Biochemist: The target is a DUF3006 domain-containing protein from Clostridiaceae.

Target sequence: MKNNMFIIDRLENNSVVLEDDCGNILTIDKSLIEGEIKEGNIVIKESGLFNVDIKATIDRKNKINALMKGMWE

Starting minibinder: QSAREIGKKIFKWIINNLKKILKKREKNFGPLKSEKTLRIEKLLNFMKKGEKLYNKGKGKRVRVEIAKELLKELNGDKLANAFESHVKKLKQ

Predicted structure:
Amino acid sequence: MKNNMFIIDRLENNSVVLEDDCGNILTIDKSLIEGEIKEGNIVIKESGLFNVDIKATIDRKNKINALMKGMWE
Amino acid sequence: QSAREIGKKIFKWIINNLKKILKKREKNFGPLKSEKTLRIEKLLNFMKKGEKLYNKGKGKRVRVEIAKELLKELNGDKLANAFESHVKKLKQ
């Protein structure tokens, strides 16, 4: 996971809790996110804003599902 | 140690570490479950079922390379690398 990529971990009243791939938590104002604010969506930080990347979100979900299916010998 | 014993230890390592992550997340965020927490719980339950069958001699072994990538996708490089190092030690 890149250093400008976060996953929306949970929503609060006026803020959104993001998590990076090291487990670091970043809480930001909802107004800084462009796109659908939904738990599990990936956001990319650019120019002080966080843009929801729906393709990356779907790709990660599909990758996880494929890995789960292929994990057994 | 035997390949079967190594297989049991791989299941145990993954299960124990997923439990630690879930406990830490509950401490940090309370009982509210995010999508990431639910994904980790799903994997934990999946691994527990697999371990039960494996311990009875009926289950399949974990594909180490696939499990490493899955742990990376769910919780990051640190966990995935720790898993790989653990497996290497078990096989030596």

The structures and outcomes we discuss are predictions, not measurements, and real binding may differ.

The first mutant combines R39L and R63K. The binder's Arg39, in helix 2, lies against target Ile64 and near the like-charged Arg60, while its loop residue Arg63 meets target Gly70 through Glu73. Is predicted binding improved?

Structural biologist: No, it is on a par, so the start remains the parent sequence. Leu39 only grazes target Arg60 and Ile64, and Lys63 keeps most contacts but loses a hydrogen bond to the backbone of target Gly70. Relief of repulsion might offset that loss, or both swaps may matter little.

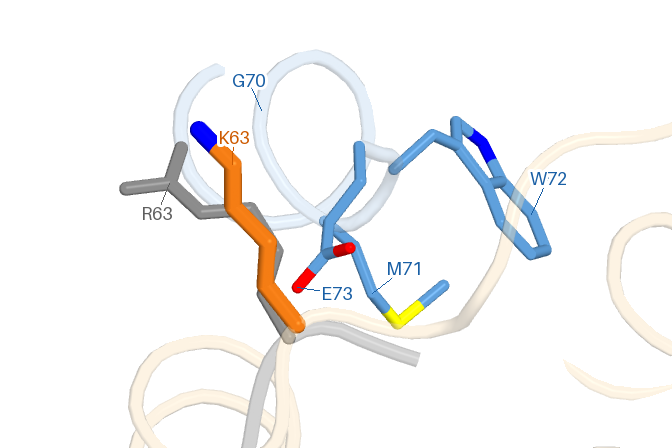
R63K beside target Gly70 to Glu73, with the old side chain gray, the new one orange and target residues blue. Dashes in these pictures mark polar contacts in a single prediction; only those that persist from model to model count as bonds in the text.

Biochemist: Now pair R39L with L32K, where the binder's loop residue Leu32 brushes target Arg10. Does that reduce predicted affinity?

Structural biologist: No, it seems to increase, and this becomes the parent sequence. Lys32 lightly touches target Arg10 and Glu39, and Leu39 skims target Ile64 and Met68. Binder Glu35 gains a salt bridge to target Lys61, though binder Phe46 and Met47 lose contact with target Met71. Removing a positive charge near target Arg60 may help, but neither swap is tested alone.

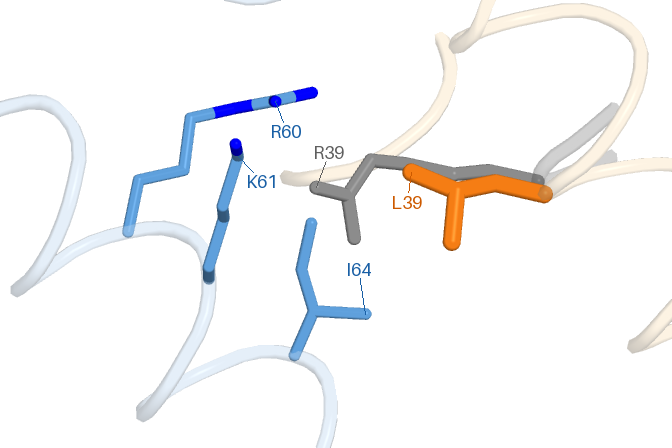
R39L with target Arg60, Lys61 and Ile64.

Biochemist: In binder helix 3, Ile66 rests on target Leu67 and Met71, and Leu70 touches those plus Ile64 and Met68. Should I66W and L70W go into affinity maturation?

Structural biologist: No, together they are predicted to undermine binding severely. Both tryptophans still reach the target helix, but binder positions 70 and 74 lose target Ile64. The large rings probably fit this surface poorly, though I cannot divide the blame.

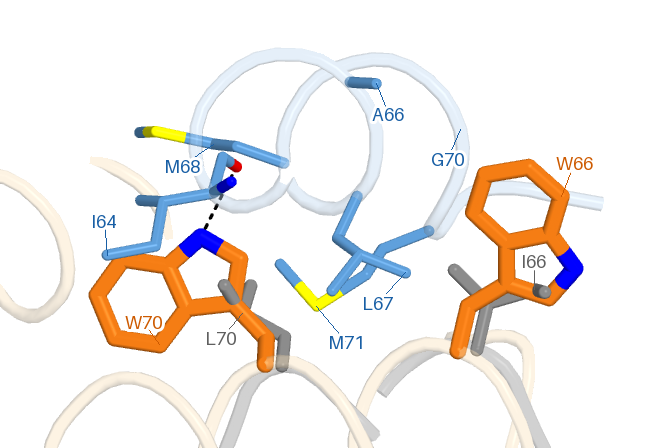
I66W and L70W with target Ile64, Leu67, Met68, Gly70 and Met71.

Biochemist: In binder helix 2, Lys42 contacts target Met68, and Met47 contacts target Trp72. Does the K42V and M47W mutant improve on the parent sequence?

Structural biologist: No, computed binding is comparable, and neither swap is kept. Val42 scarcely reaches target Met68, whereas Trp47 spans target Met71 and Trp72. Nearby hydrophobic contacts are both gained and lost, and may balance out.

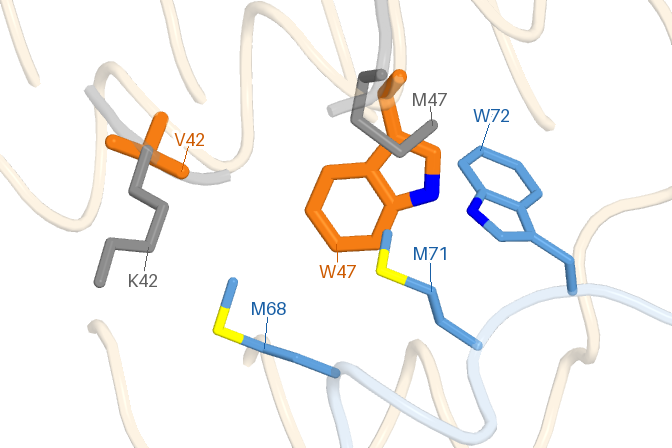
K42V and M47W with target Met68, Met71 and Trp72.

Biochemist: The binder's Glu73, in helix 3, has a salt bridge to target Lys63, a backbone hydrogen bond with Arg60 and contact with Ile64. Does E73Y lower expected affinity?

Structural biologist: Yes, it seems to fall sharply, so glutamate stays. Tyr73 keeps the hydrogen bond and reaches target Leu67, but target Lys63 loses its salt bridges to both this position and binder Glu69. The bulky ring may disturb the polar contacts around that lysine, beyond simply removing a charge.

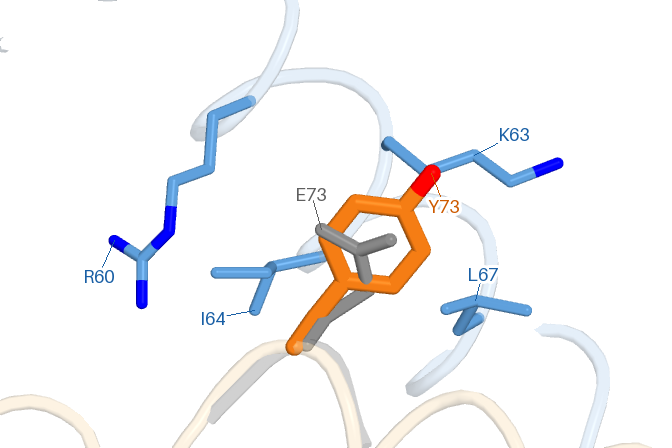
E73Y with target Arg60, Lys63, Ile64 and Leu67.

Biochemist: Binder Phe46, in helix 2, leans on target Met68, while Asn75, in helix 3, has no stable partner. Are F46Q and N75F worth taking into maturation?

Structural biologist: Yes, they are predicted to boost binding, and both join the parent sequence. Gln46 lightly touches target Met68 and Trp72, and Phe75 brushes target Asp21 and Cys22. Binder Leu39 and Leu43 now settle against Met68, so the gain may come from neighbors fitting better. Either swap could be responsible.

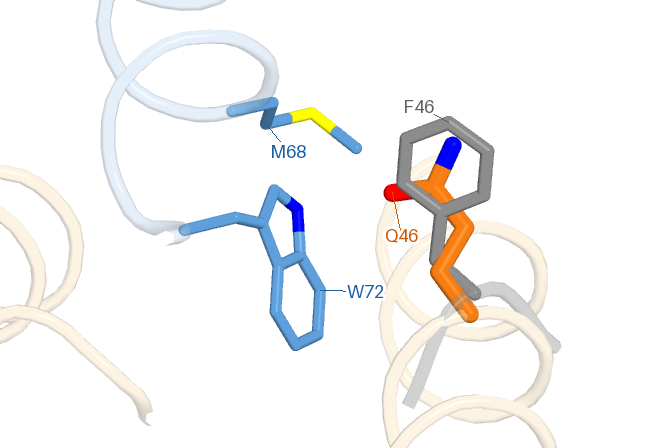
F46Q with target Met68 and Trp72.

Biochemist: Q46Y and F75P replace those same two lightly touching residues. Is modelled binding better than for the new parent sequence?

Structural biologist: No, it declines steeply, so Gln46 and Phe75 stay. Tyr46 lies against target Met68, Met71 and Trp72, but binder Leu39 loses Met68, and Pro75 makes no lasting contact. Proline may distort helix 3, or an aromatic ring at 46 may displace its neighbors.

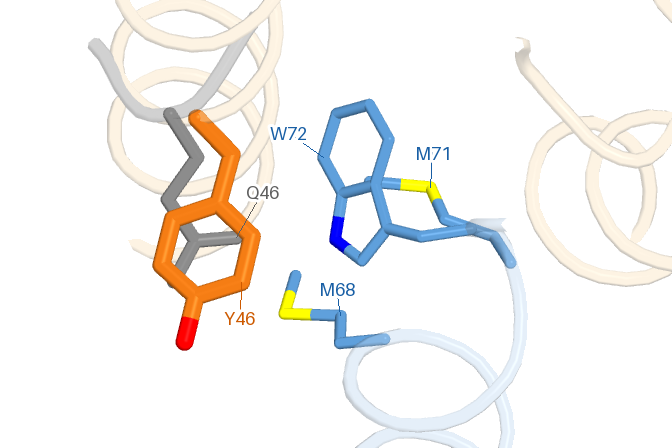
Q46Y with target Met68, Met71 and Trp72.

Biochemist: Thr37, in binder helix 2, has no consistent contact with the target. Does T37D cost any affinity?

Structural biologist: No, predicted affinity rises, and the swap enters the parent sequence. Asp37 forms a salt bridge with target Arg10, and binder Ser34 gains a hydrogen bond to the same residue. This single swap earns the credit, probably by placing a negative charge within the arginine's reach.

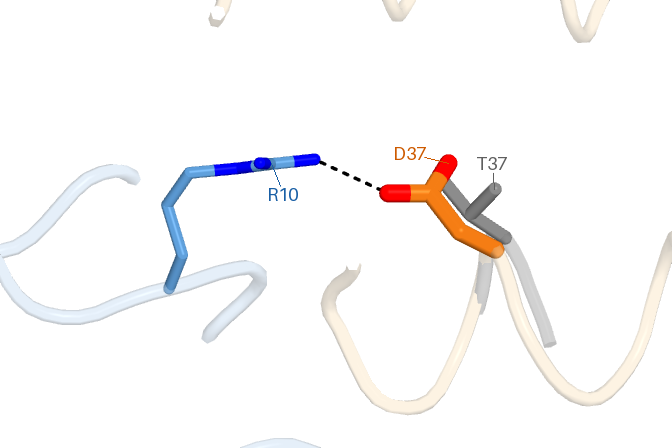
T37D with target Arg10.

Biochemist: Binder Ile66 now sits against target Leu67, Gly70 and Met71. Does the I66M mutant have improved binding?

Structural biologist: No, binding is predicted to be on a par, and isoleucine stays. Methionine touches the same residues, so a flexible hydrophobic chain apparently serves as well as a branched one.

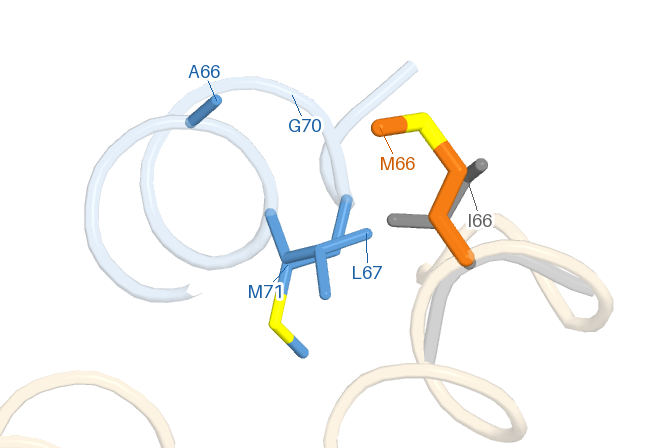
I66M with target Ala66, Leu67, Gly70 and Met71.

Biochemist: Does I66T, putting a smaller, more polar residue against that same patch, reduce affinity?

Structural biologist: No, computed affinity seems steady, and the parent sequence stands. Thr66 retains those contacts, although binder Arg63 slips off target Trp72. Threonine branches like isoleucine, and its methyl group may supply enough nonpolar surface.

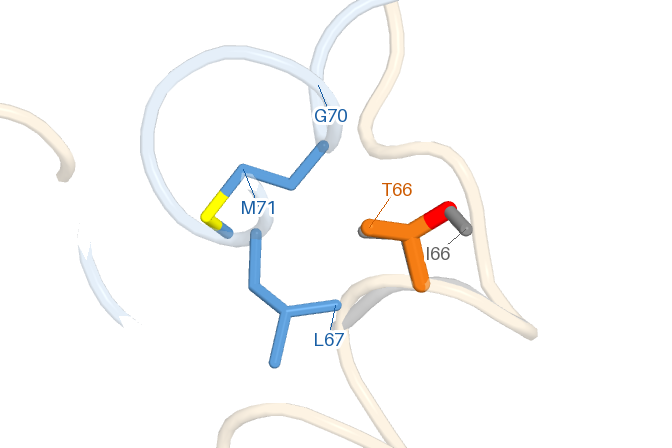
I66T with target Leu67, Gly70 and Met71.

Biochemist: Phe29, in binder helix 1, covers target Arg10, Val17 and Ile25. The binder's loop residue Arg61 holds target Glu73 through a salt bridge and a backbone hydrogen bond. Should F29L and R61K go into maturation?

Structural biologist: They are optional, since predicted binding seems unaffected, and they are not carried forward. Leu29 loses target Val17 but keeps Ile25 and Arg10, adding a backbone hydrogen bond to the latter. Lys61 keeps its backbone bond without the salt bridge. The surviving contacts appear sufficient.

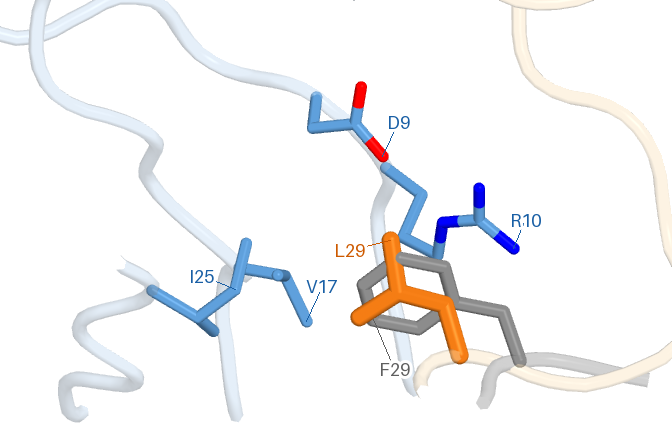
F29L with target Asp9, Arg10, Val17 and Ile25.

Biochemist: Arg25, in binder helix 1, forms salt bridges with target Asp9 and Glu19, close to Arg10. Does R25L improve binding when combined with I66F, at the position facing target Leu67, Gly70 and Met71?

Structural biologist: No, modelled binding declines, and both are dropped. Leu25 loses the bridges and merely grazes target Arg10, while Phe66 keeps the same partners. Binder Ser34 also loses its hydrogen bond to Arg10. I suspect the missing charge pairs, but the ring at 66 could contribute.

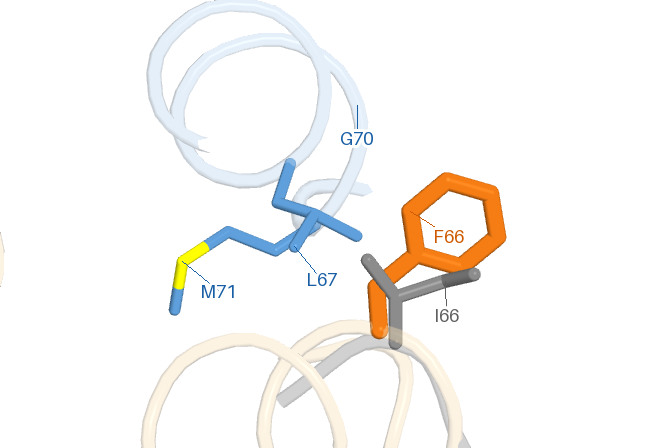
I66F with target Leu67, Gly70 and Met71.

Biochemist: Binder Glu73 currently bridges to target Arg60 and Lys63 and touches Ile64. Does E73N weaken affinity?

Structural biologist: No, it is expected to hold steady, and the parent sequence is unchanged. Asn73 keeps the backbone bond with target Arg60 and hydrogen-bonds to Lys63, while binder Leu70 regains target Ile64. Set beside tyrosine, this suggests that a compact polar residue suffices, even without a charge.

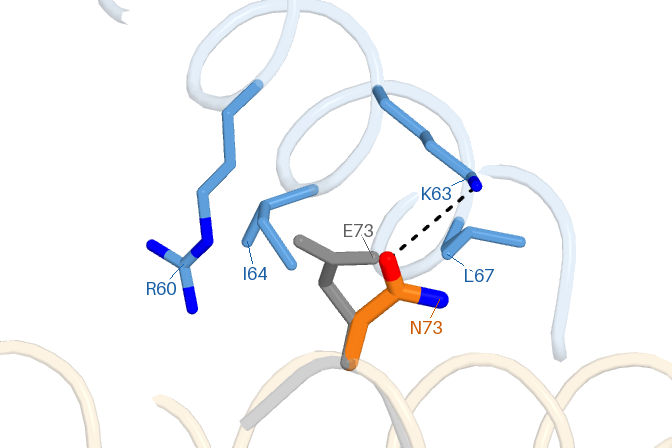
E73N with target Arg60, Lys63, Ile64 and Leu67.

Biochemist: Glu35, in binder helix 2, touches target Glu39 and shares a backbone hydrogen bond with it. Binder Arg63 runs along target Gly70 through Glu73. Do E35V and R63N belong in the maturation round?

Structural biologist: They are optional and left out, as computed binding hardly moves. Val35 preserves both interactions. Asn63 gives up target Gly70 and Trp72, but keeps a backbone bond to Met71 and adds a hydrogen bond to target Glu73. Reliance on backbone bonds may explain the tolerance.

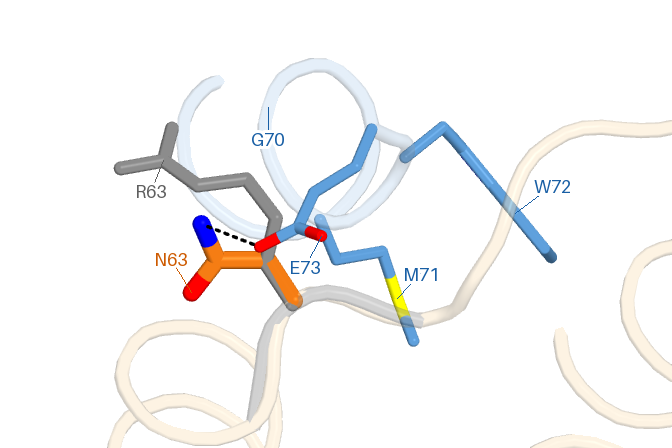
R63N with target Gly70, Met71, Trp72 and Glu73.

Biochemist: The binder's loop residue Val62 only just reaches target Met71 and Trp72. Does V62I bind better than the parent sequence?

Structural biologist: No, the two are predicted to be level, so valine stays. The longer Ile62 makes fuller contact with both residues, and the contacts do not explain why that brings no gain.

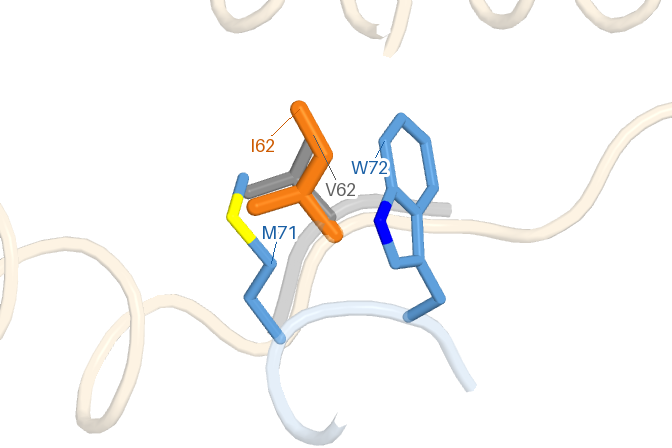
V62I with target Met71 and Trp72.

Biochemist: Trp13, in binder helix 1, has no regular target partner, while Arg61 pairs with target Glu73. Does W13F with R61K reduce affinity?

Structural biologist: No, modelled affinity seems stable, and neither is adopted. Phe13 also stays off the target, and Lys61 again keeps the backbone bond while losing the salt bridge. That bridge looks dispensable in both mutants containing this swap.

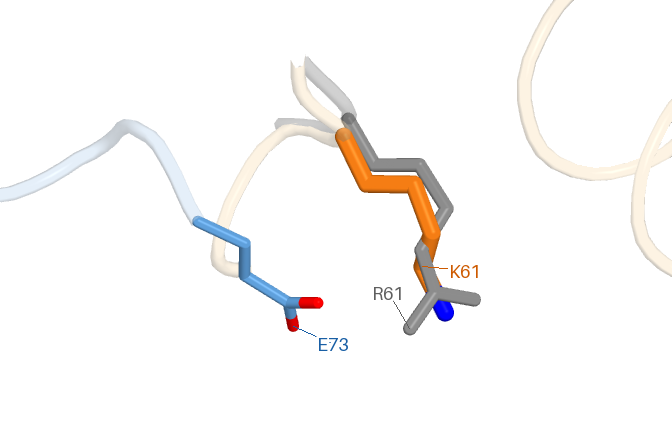
R61K with target Glu73.

Biochemist: Should I66L go into maturation, changing the branching of the binder residue that meets target Leu67, Gly70 and Met71?

Structural biologist: It is optional, with no clear change in predicted binding, so Ile66 remains. Leu66 keeps those partners, and binder Leu70 adds target Ile64 and Met71. As with methionine and threonine, the exact shape seems to matter little.

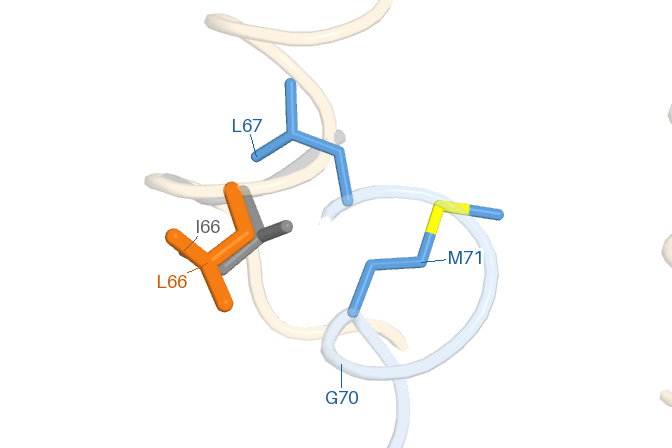
I66L with target Leu67, Gly70 and Met71.

Biochemist: Leu79, in binder helix 4, makes no persistent target contact. Does L79I improve binding?

Structural biologist: No, expected binding is much the same, and leucine stays. Binder Glu73 gains contact with target Lys63, but Ile79 itself remains off the interface, which probably explains the indifference.

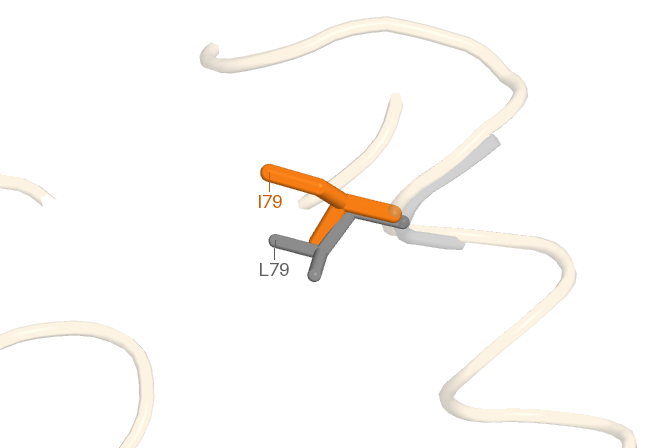
L79I, with no target residue close enough to be drawn.

Biochemist: Which design comes out best overall?

Structural biologist: The one carrying L32K, T37D, R39L, F46Q and N75F, which is predicted to bind far better than the start, with a confidently modelled interface.

Its sequence: QSAREIGKKIFKWIINNLKKILKKREKNFGPKKSEKDLLIEKLLNQMKKGEKLYNKGKGKRVRVEIAKELLKELFGDKLANAFESHVKKLKQ

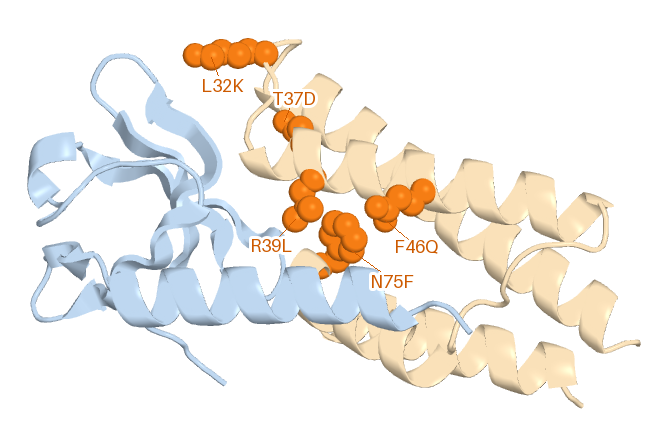
The whole final complex, with the target pale blue, the binder pale orange and side chains that differ from the start as orange spheres.

Biochemist: So what does this target want from a binder?

Structural biologist: The predictions favor complementary charges on the target's strands. That means an acid at binder position 37 for target Arg10, the clearest single gain, alongside Arg25 for target Asp9 and Glu19. Binder Lys36, never varied, also pairs with Glu19, and phenylalanine or leucine at 29 covers target Ile25.

Along the target's helical patch of Ile64, Leu67, Met68 and Met71, they favor moderately sized aliphatic side chains, supplied by binder Leu39, Leu43, Ile66, Leu70 and Leu74. Position 66 also accepts methionine, threonine or leucine, and Gln46 and Phe75 are favored as a pair. Binder position 73 suits glutamate or asparagine, facing target Arg60 and Lys63. Loop positions 61 and 63 hold the target's tail through backbone bonds and allow some variation.

The predictions argue against tyrosine at binder position 73, and against the pairs I66W with L70W, Q46Y with F75P, and R25L with I66F. Each puts an aromatic ring against the target helix, although the latter two also introduce a helix proline or remove salt bridges, so the ring may not be the whole cause.